A phenylalanine on a strand of the target, a PaaI family thioesterase from Campylobacterales, lies among methionine, leucine and several basic side chains at the site addressed by a 93-residue minibinder. All structures and binding effects here are computed, not measured, and may be mistaken.

Target sequence: MGLKEKTHINIIELFTKLLGEKIRDFTLPPPSFEMMQCEIIDFNEAEKSLITKLPVLEQWQNPYGTMQGGMINAAIDNAVGPLSMLVAAPNMTRTIETKLIKAITMDIGFIYVKAKLAEEKKRRLTFEVEVVDENGVVYASSRVVNFIL

Starting binder: GEVLRLLREAERARRRGDRRRLRRLLRRLRRALARLRRRAERAGDEEAADILEALEFGADYQANMPRPFPYPEEDIEAMARVIERAERMRASS

Predicted complex (target, then binder):
Amino acid sequence: MGLKEKTHINIIELFTKLLGEKIRDFTLPPPSFEMMQCEIIDFNEAEKSLITKLPVLEQWQNPYGTMQGGMINAAIDNAVGPLSMLVAAPNMTRTIETKLIKAITMDIGFIYVKAKLAEEKKRRLTFEVEVVDENGVVYASSRVVNFIL
Amino acid sequence: GEVLRLLREAERARRRGDRRRLRRLLRRLRRALARLRRRAERAGDEEAADILEALEFGADYQANMPRPFPYPEEDIEAMARVIERAERMRASS
Repeated sequence: MGLKEKTHINIIELFTKLLGEKIRDFTLPPPSFEMMQCEIIDFNEAEKSLITKLPVLEQWQNPYGTMQGGMINAAIDNAVGPLSMLVAAPNMTRTIETKLIKAITMDIGFIYVKAKLAEEKKRRLTFEVEVVDENGVVYASSRVVNFIL
Repeated sequence: GEVLRLLREAERARRRGDRRRLRRLLRRLRRALARLRRRAERAGDEEAADILEALEFGADYQANMPRPFPYPEEDIEAMARVIERAERMRASS
């Protein structure tokens, strides 16, 4: 199934279904997730993967007309955050190591952030992330390490 | 030992809603964990050092959070063997 065919998943409904009463411990939707207009469009519990979709907005552009690297990292963390809450105990970002591969410009329209839990140790989670367009072309890749609190 | 006691005290303080005490316990916990991490590093116990580093980061981070998420008993029990091993290692001074 192509990325364009996937539909919005309500984050509150997803979290309620999987976490039950524990959702009362969190602010949902997360304000940063809302600010970036992120939508969860896929969650696979068995694969421990999640995909978000978000528009490429003018206010995130650098002076050259491409998405600022810091904003790309924010988009990455807004996919890793929800995924990590659904698949692990409370945890917090320790490092984000991102390779910027192709410039992200407004004419792309939307980007998709594909996050997967790649490794889990007792207090440490490693996520692998790709930022792609609707056709699966990779614009950035990232390795994110979170520590369980 | 001290770290396990502090972990349990922090969780009790969280359950009671005693935020001032919880933050004070988390700061003490961070310092105790830093000492144990250094012992584990000197002993070459990489597993213990990795776990203690993550716990040290978590205690420090949570001491500054509005709503900390410390340590349910099952989480403490999962770590107890490693923490107790580190607590038995010789202090350097």

That phenylalanine is F147. The binder's third helix lies across it and the target's M92, R94, K122, R123 and L149, supported by a loop and the fourth helix. Each mutant is compared with the template, the best design so far.

The first mutant, F57W with A78E, is predicted to strengthen binding. On the binder's third helix, W57 covers the target's M92, R94 and F147 as phenylalanine did, and its larger ring may fill that surface more fully. On the fourth helix, position 78 trades a backbone hydrogen bond to K122 for packing against it, while the binder's D50 gains a backbone hydrogen bond to R124. Neither swap can be credited alone, and both enter the template.

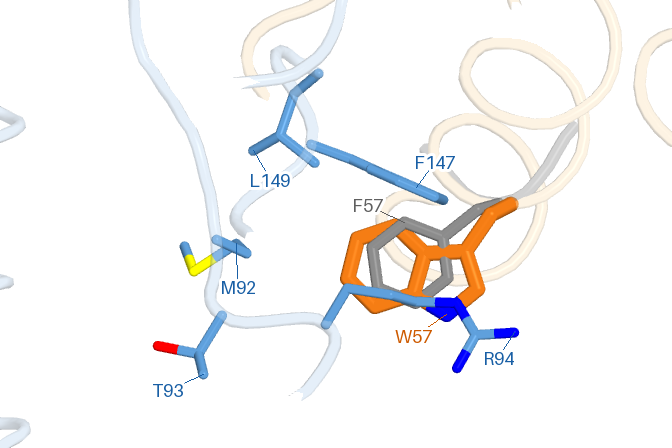
F57W beside the target's M92, R94 and F147, with the old side chain gray, the new one orange and target residues blue. Dashes in these pictures mark polar contacts in a single prediction; a bond that most other predictions lack is treated as absent in the text.

A54G with Y71L ranks far worse, and the model cannot place the binder with confidence. A54 rested against the target's R123 and F147, whereas the binder's loop residue Y71 only grazed L149. Glycine removes the contacting methyl group and tends to loosen helices, a plausible cause, although Y71L may contribute.

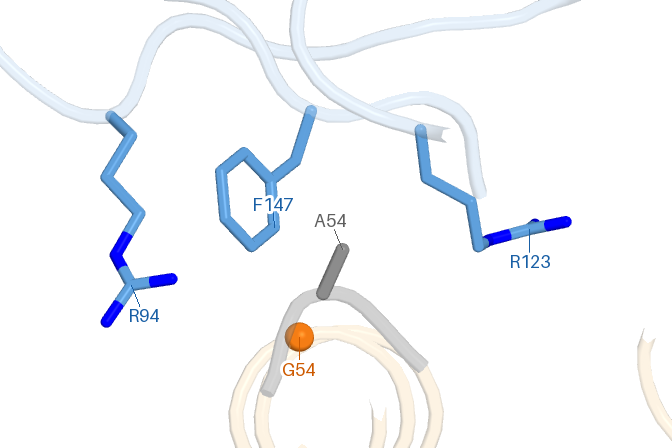
A54G near the target's R94, R123 and F147.

Combining I51D and M79E is expected to hurt. Both replace hydrophobic side chains with acids, and both form salt bridges, D51 with the target's K122 and E79 with R123. However, the binder's D75 loses its own bridge to R123, and E78 leaves K122. The new charges may compete with existing pairings more than add to them.

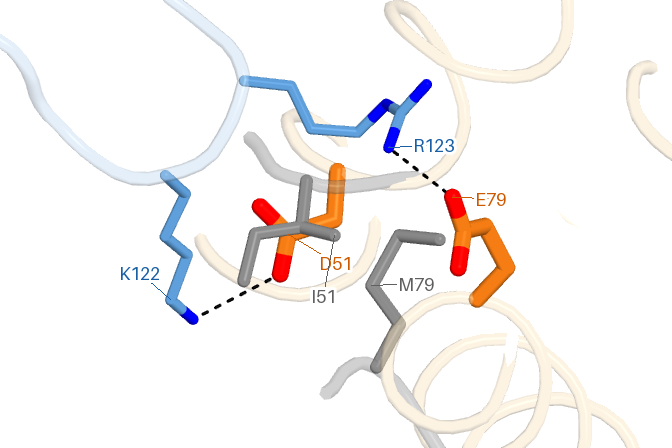
I51D and M79E with the target's K122 and R123.

For D50P alone, the predicted effect is positive. Proline keeps the backbone hydrogen bond to the target's R124 and packs against K122 instead of R124. The binder's E46 gains a backbone hydrogen bond to K122 and I51 reaches R123, though E78 and M79 lose their packing. Proline's rigidity may settle this early part of the third helix against the target's loop. The swap is kept.

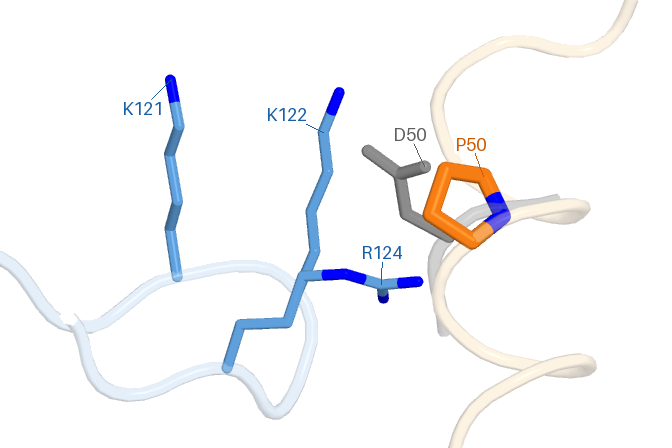
D50P beside the target's K121, K122 and R124.

The mutant carrying I51Y and L55Q comes out behind in the prediction. Y51 retains contact with the target's K122 and R123 and adds a hydrogen bond to R123, but Q55 largely gives up the packing that leucine made there. The binder's E53 also loses its salt bridge to R94. The added polar bond apparently does not repay these losses.

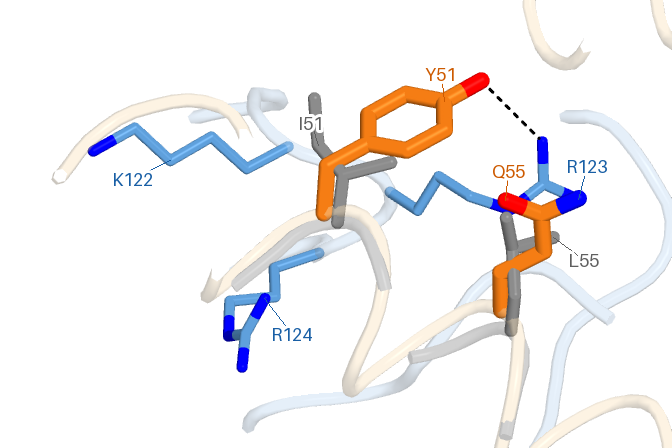
I51Y and L55Q near the target's K122, R123 and R124.

Q62K leaves the ranking essentially unchanged. Lysine packs on the target's L149, as glutamine did, and adds a hydrogen bond to its backbone. The binder's F69 shifts from F26 toward N91 and M92, and M79 returns to R123. These changes bring no clear net gain, so the template stands.

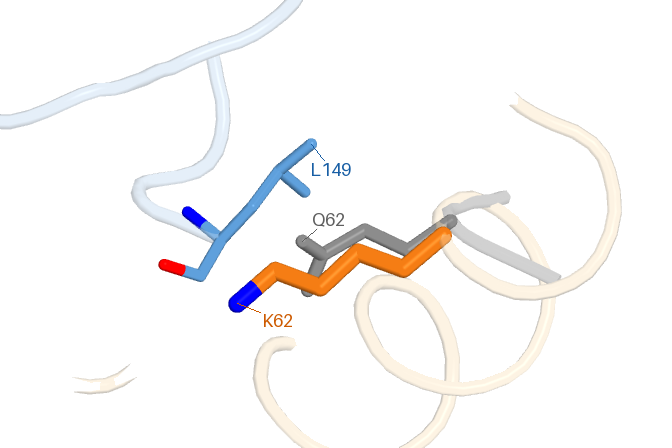
Q62K next to the target's L149.

Q62K together with P70G is expected to help. K62 again packs on the target's L149, now without the hydrogen bond, and the binder's F69 again leaves F26. Since Q62K alone was neutral, the gain points to P70G, at least in this pairing. Neither proline nor glycine at this loop position holds a steady contact with the target, so the contacts do not explain the result, though a more flexible loop might. Both swaps carry forward.

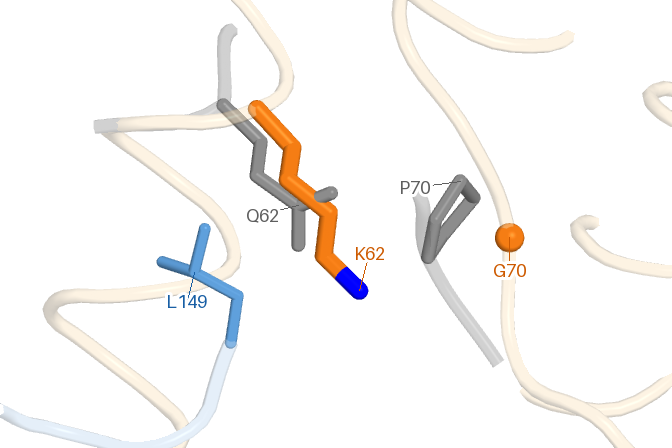
Q62K and P70G, with the target's L149.

E53F with Y61M is predicted to weaken binding greatly. F53 lies against the target's R94 and F147 but cannot replace glutamate's salt bridges to R94 and R124. The binder's E46 and P50 also lose their hold on K122 and R124. M61 keeps tyrosine's partners, M92 and L149, so the missing charge is the more visible suspect, although the swaps are not separated.

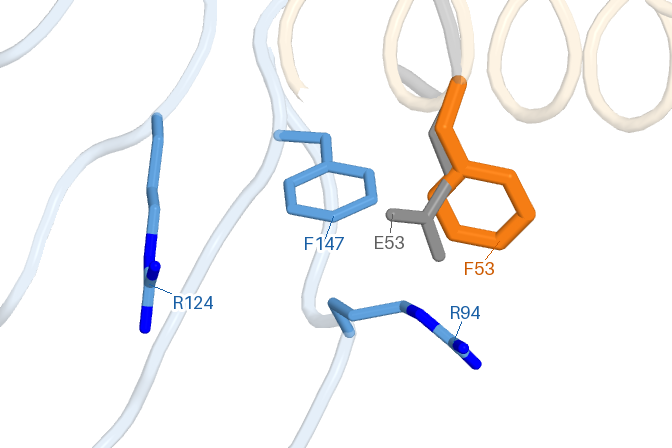
E53F among the target's R94, R124 and F147.

With W57Y and K62I, the predicted effect is strongly negative. Tryptophan spans the target's M92, R94, F147 and L149 in the template, while tyrosine retains only F147. I62 still meets L149, as lysine did. The loss of broad coverage at position 57 is the likelier explanation.

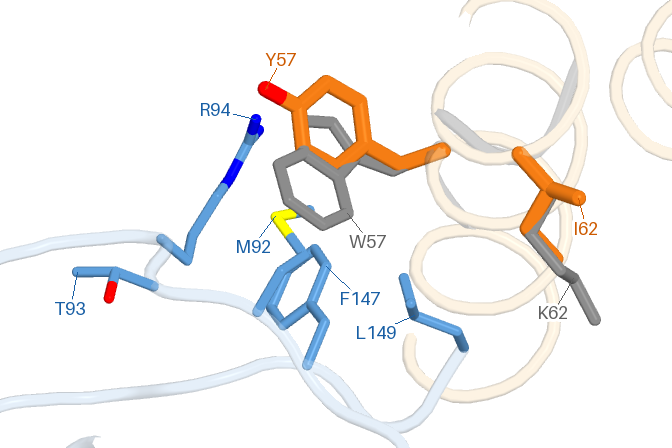
W57Y and K62I by the target's M92, R94, F147 and L149.

E53Q paired with A54L comes out far behind in the prediction, and no reliable binding arrangement emerges. Both positions faced the target's F147. Glutamine lacks the charge that paired with R94 and R124, and leucine may be too bulky for the space alanine occupied. Either could be responsible.

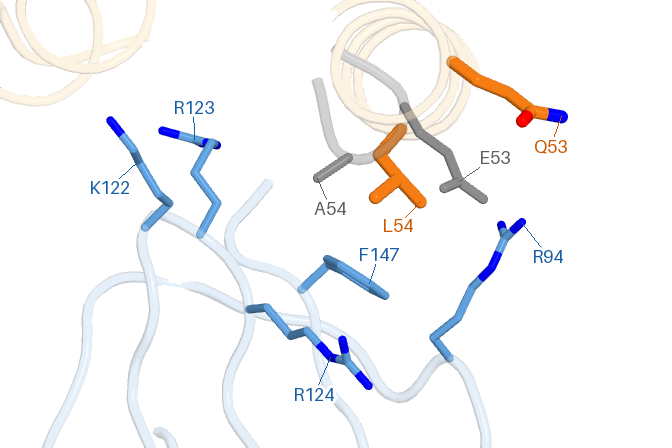
E53Q and A54L near the target's R94, R123, R124 and F147.

The single swap G58L ranks much worse, again leaving the binder's placement uncertain. G58 makes only a glancing contact with the target's L149, so its value probably lies in taking up no room. A leucine here may keep the third helix from approaching the target or disturb the binder's own packing.

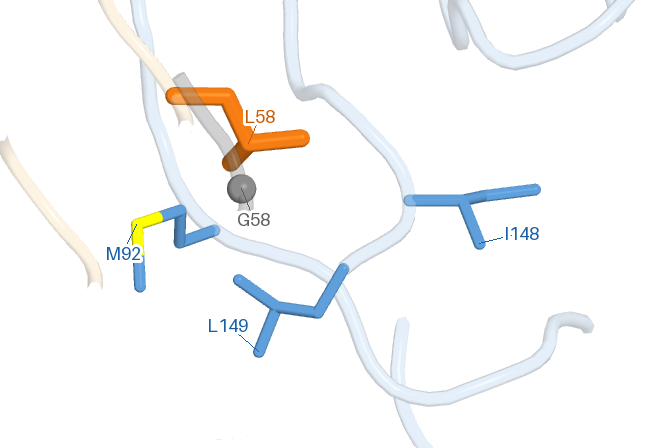
G58L near the target's M92, I148 and L149.

I51W with W57I is expected to hurt substantially. W51 meets the same target residues as isoleucine, K122 and R123, so its bulk finds no new partner. I57 still touches M92, R94 and F147 but no longer reaches L149. A small branched side chain probably covers this patch less well than a broad ring, though W51 may share the blame.

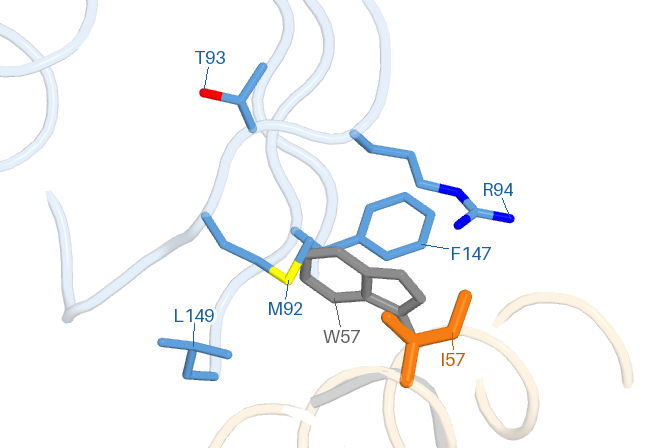
W57I against the target's M92, R94, F147 and L149.

The E47F and D75F mutant is predicted to weaken binding sharply. E47 only brushed the target's K122, and F47 makes no lasting contact. On the fourth helix, F75 packs against R123 and L149, and the binder's M79 regains R123, but the salt bridge from D75 to R123 is gone. Hydrophobic contact seems a poor substitute for acidic groups beside this basic loop.

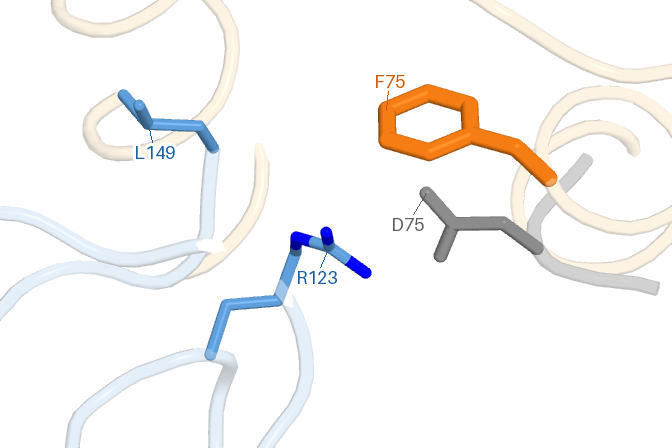
D75F with the target's R123 and L149.

A54L combined with L55R ranks far worse and yields no dependable model of the complex. Leucine again replaces the small residue facing the target's F147, while arginine puts a positive charge where L55 packed on R123. Crowding and charge repulsion are both plausible, and neither is isolated.

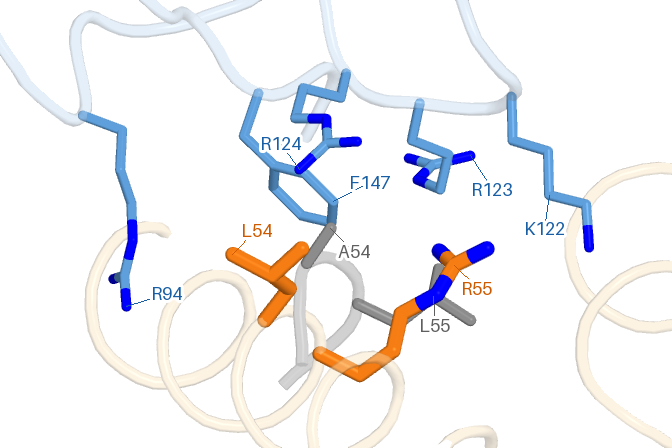
A54L and L55R near the target's R94, R123, R124 and F147.

L55W with Y61L comes out well behind in the prediction. W55 packs on the target's R123 just as leucine did, while L61 keeps M92 but loses L149. The shorter reach at position 61 may matter, as may the extra bulk at 55.

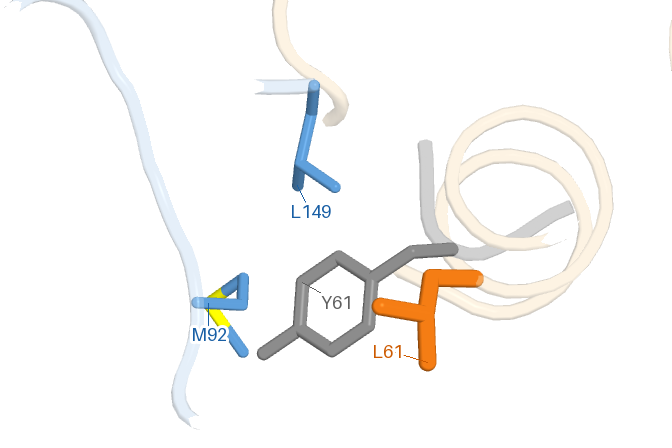
Y61L beside the target's M92 and L149.

The best design overall carries D50P, F57W, Q62K, P70G and A78E. It ranks far better than the starting binder, and its interface is predicted with confidence.

Final binder: GEVLRLLREAERARRRGDRRRLRRLLRRLRRALARLRRRAERAGDEEAAPILEALEWGADYKANMPRPFGYPEEDIEEMARVIERAERMRASS

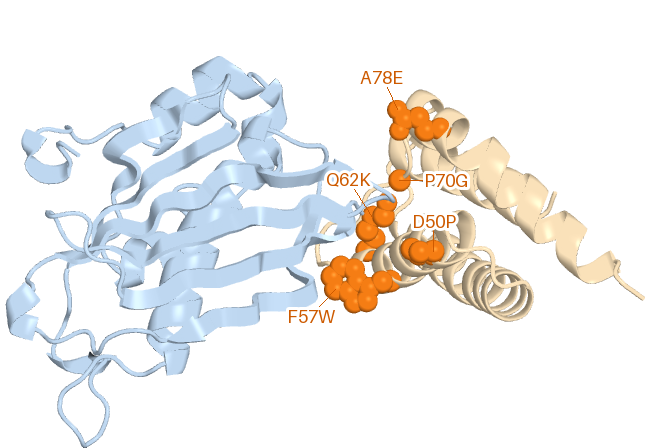
The whole final complex, with the target pale blue, the binder pale orange and side chains that differ from the start as orange spheres.

For this target, the predictions favor a closely fitting helix with large aromatics, W57 and Y61, over the patch formed by the target's M92, F147 and L149. Small residues at binder positions 54 and 58, alanine and glycine, appear to permit that approach. The basic side of the site favors specifically placed acids: E53 for the target's R94 and R124, and D75 for R123. Medium-sized hydrophobic residues, I51 and L55, suit the long side chains of the K122–R123 loop, with P50 alongside and glycine favored at binder loop position 70. Although most evidence comes from paired swaps, the predictions argue against bulk at 54 or 58, glycine at 54, smaller side chains at 57 or 61, neutralizing E53 or D75, and trading the packing at 51 and 55 for polar, charged or oversized groups.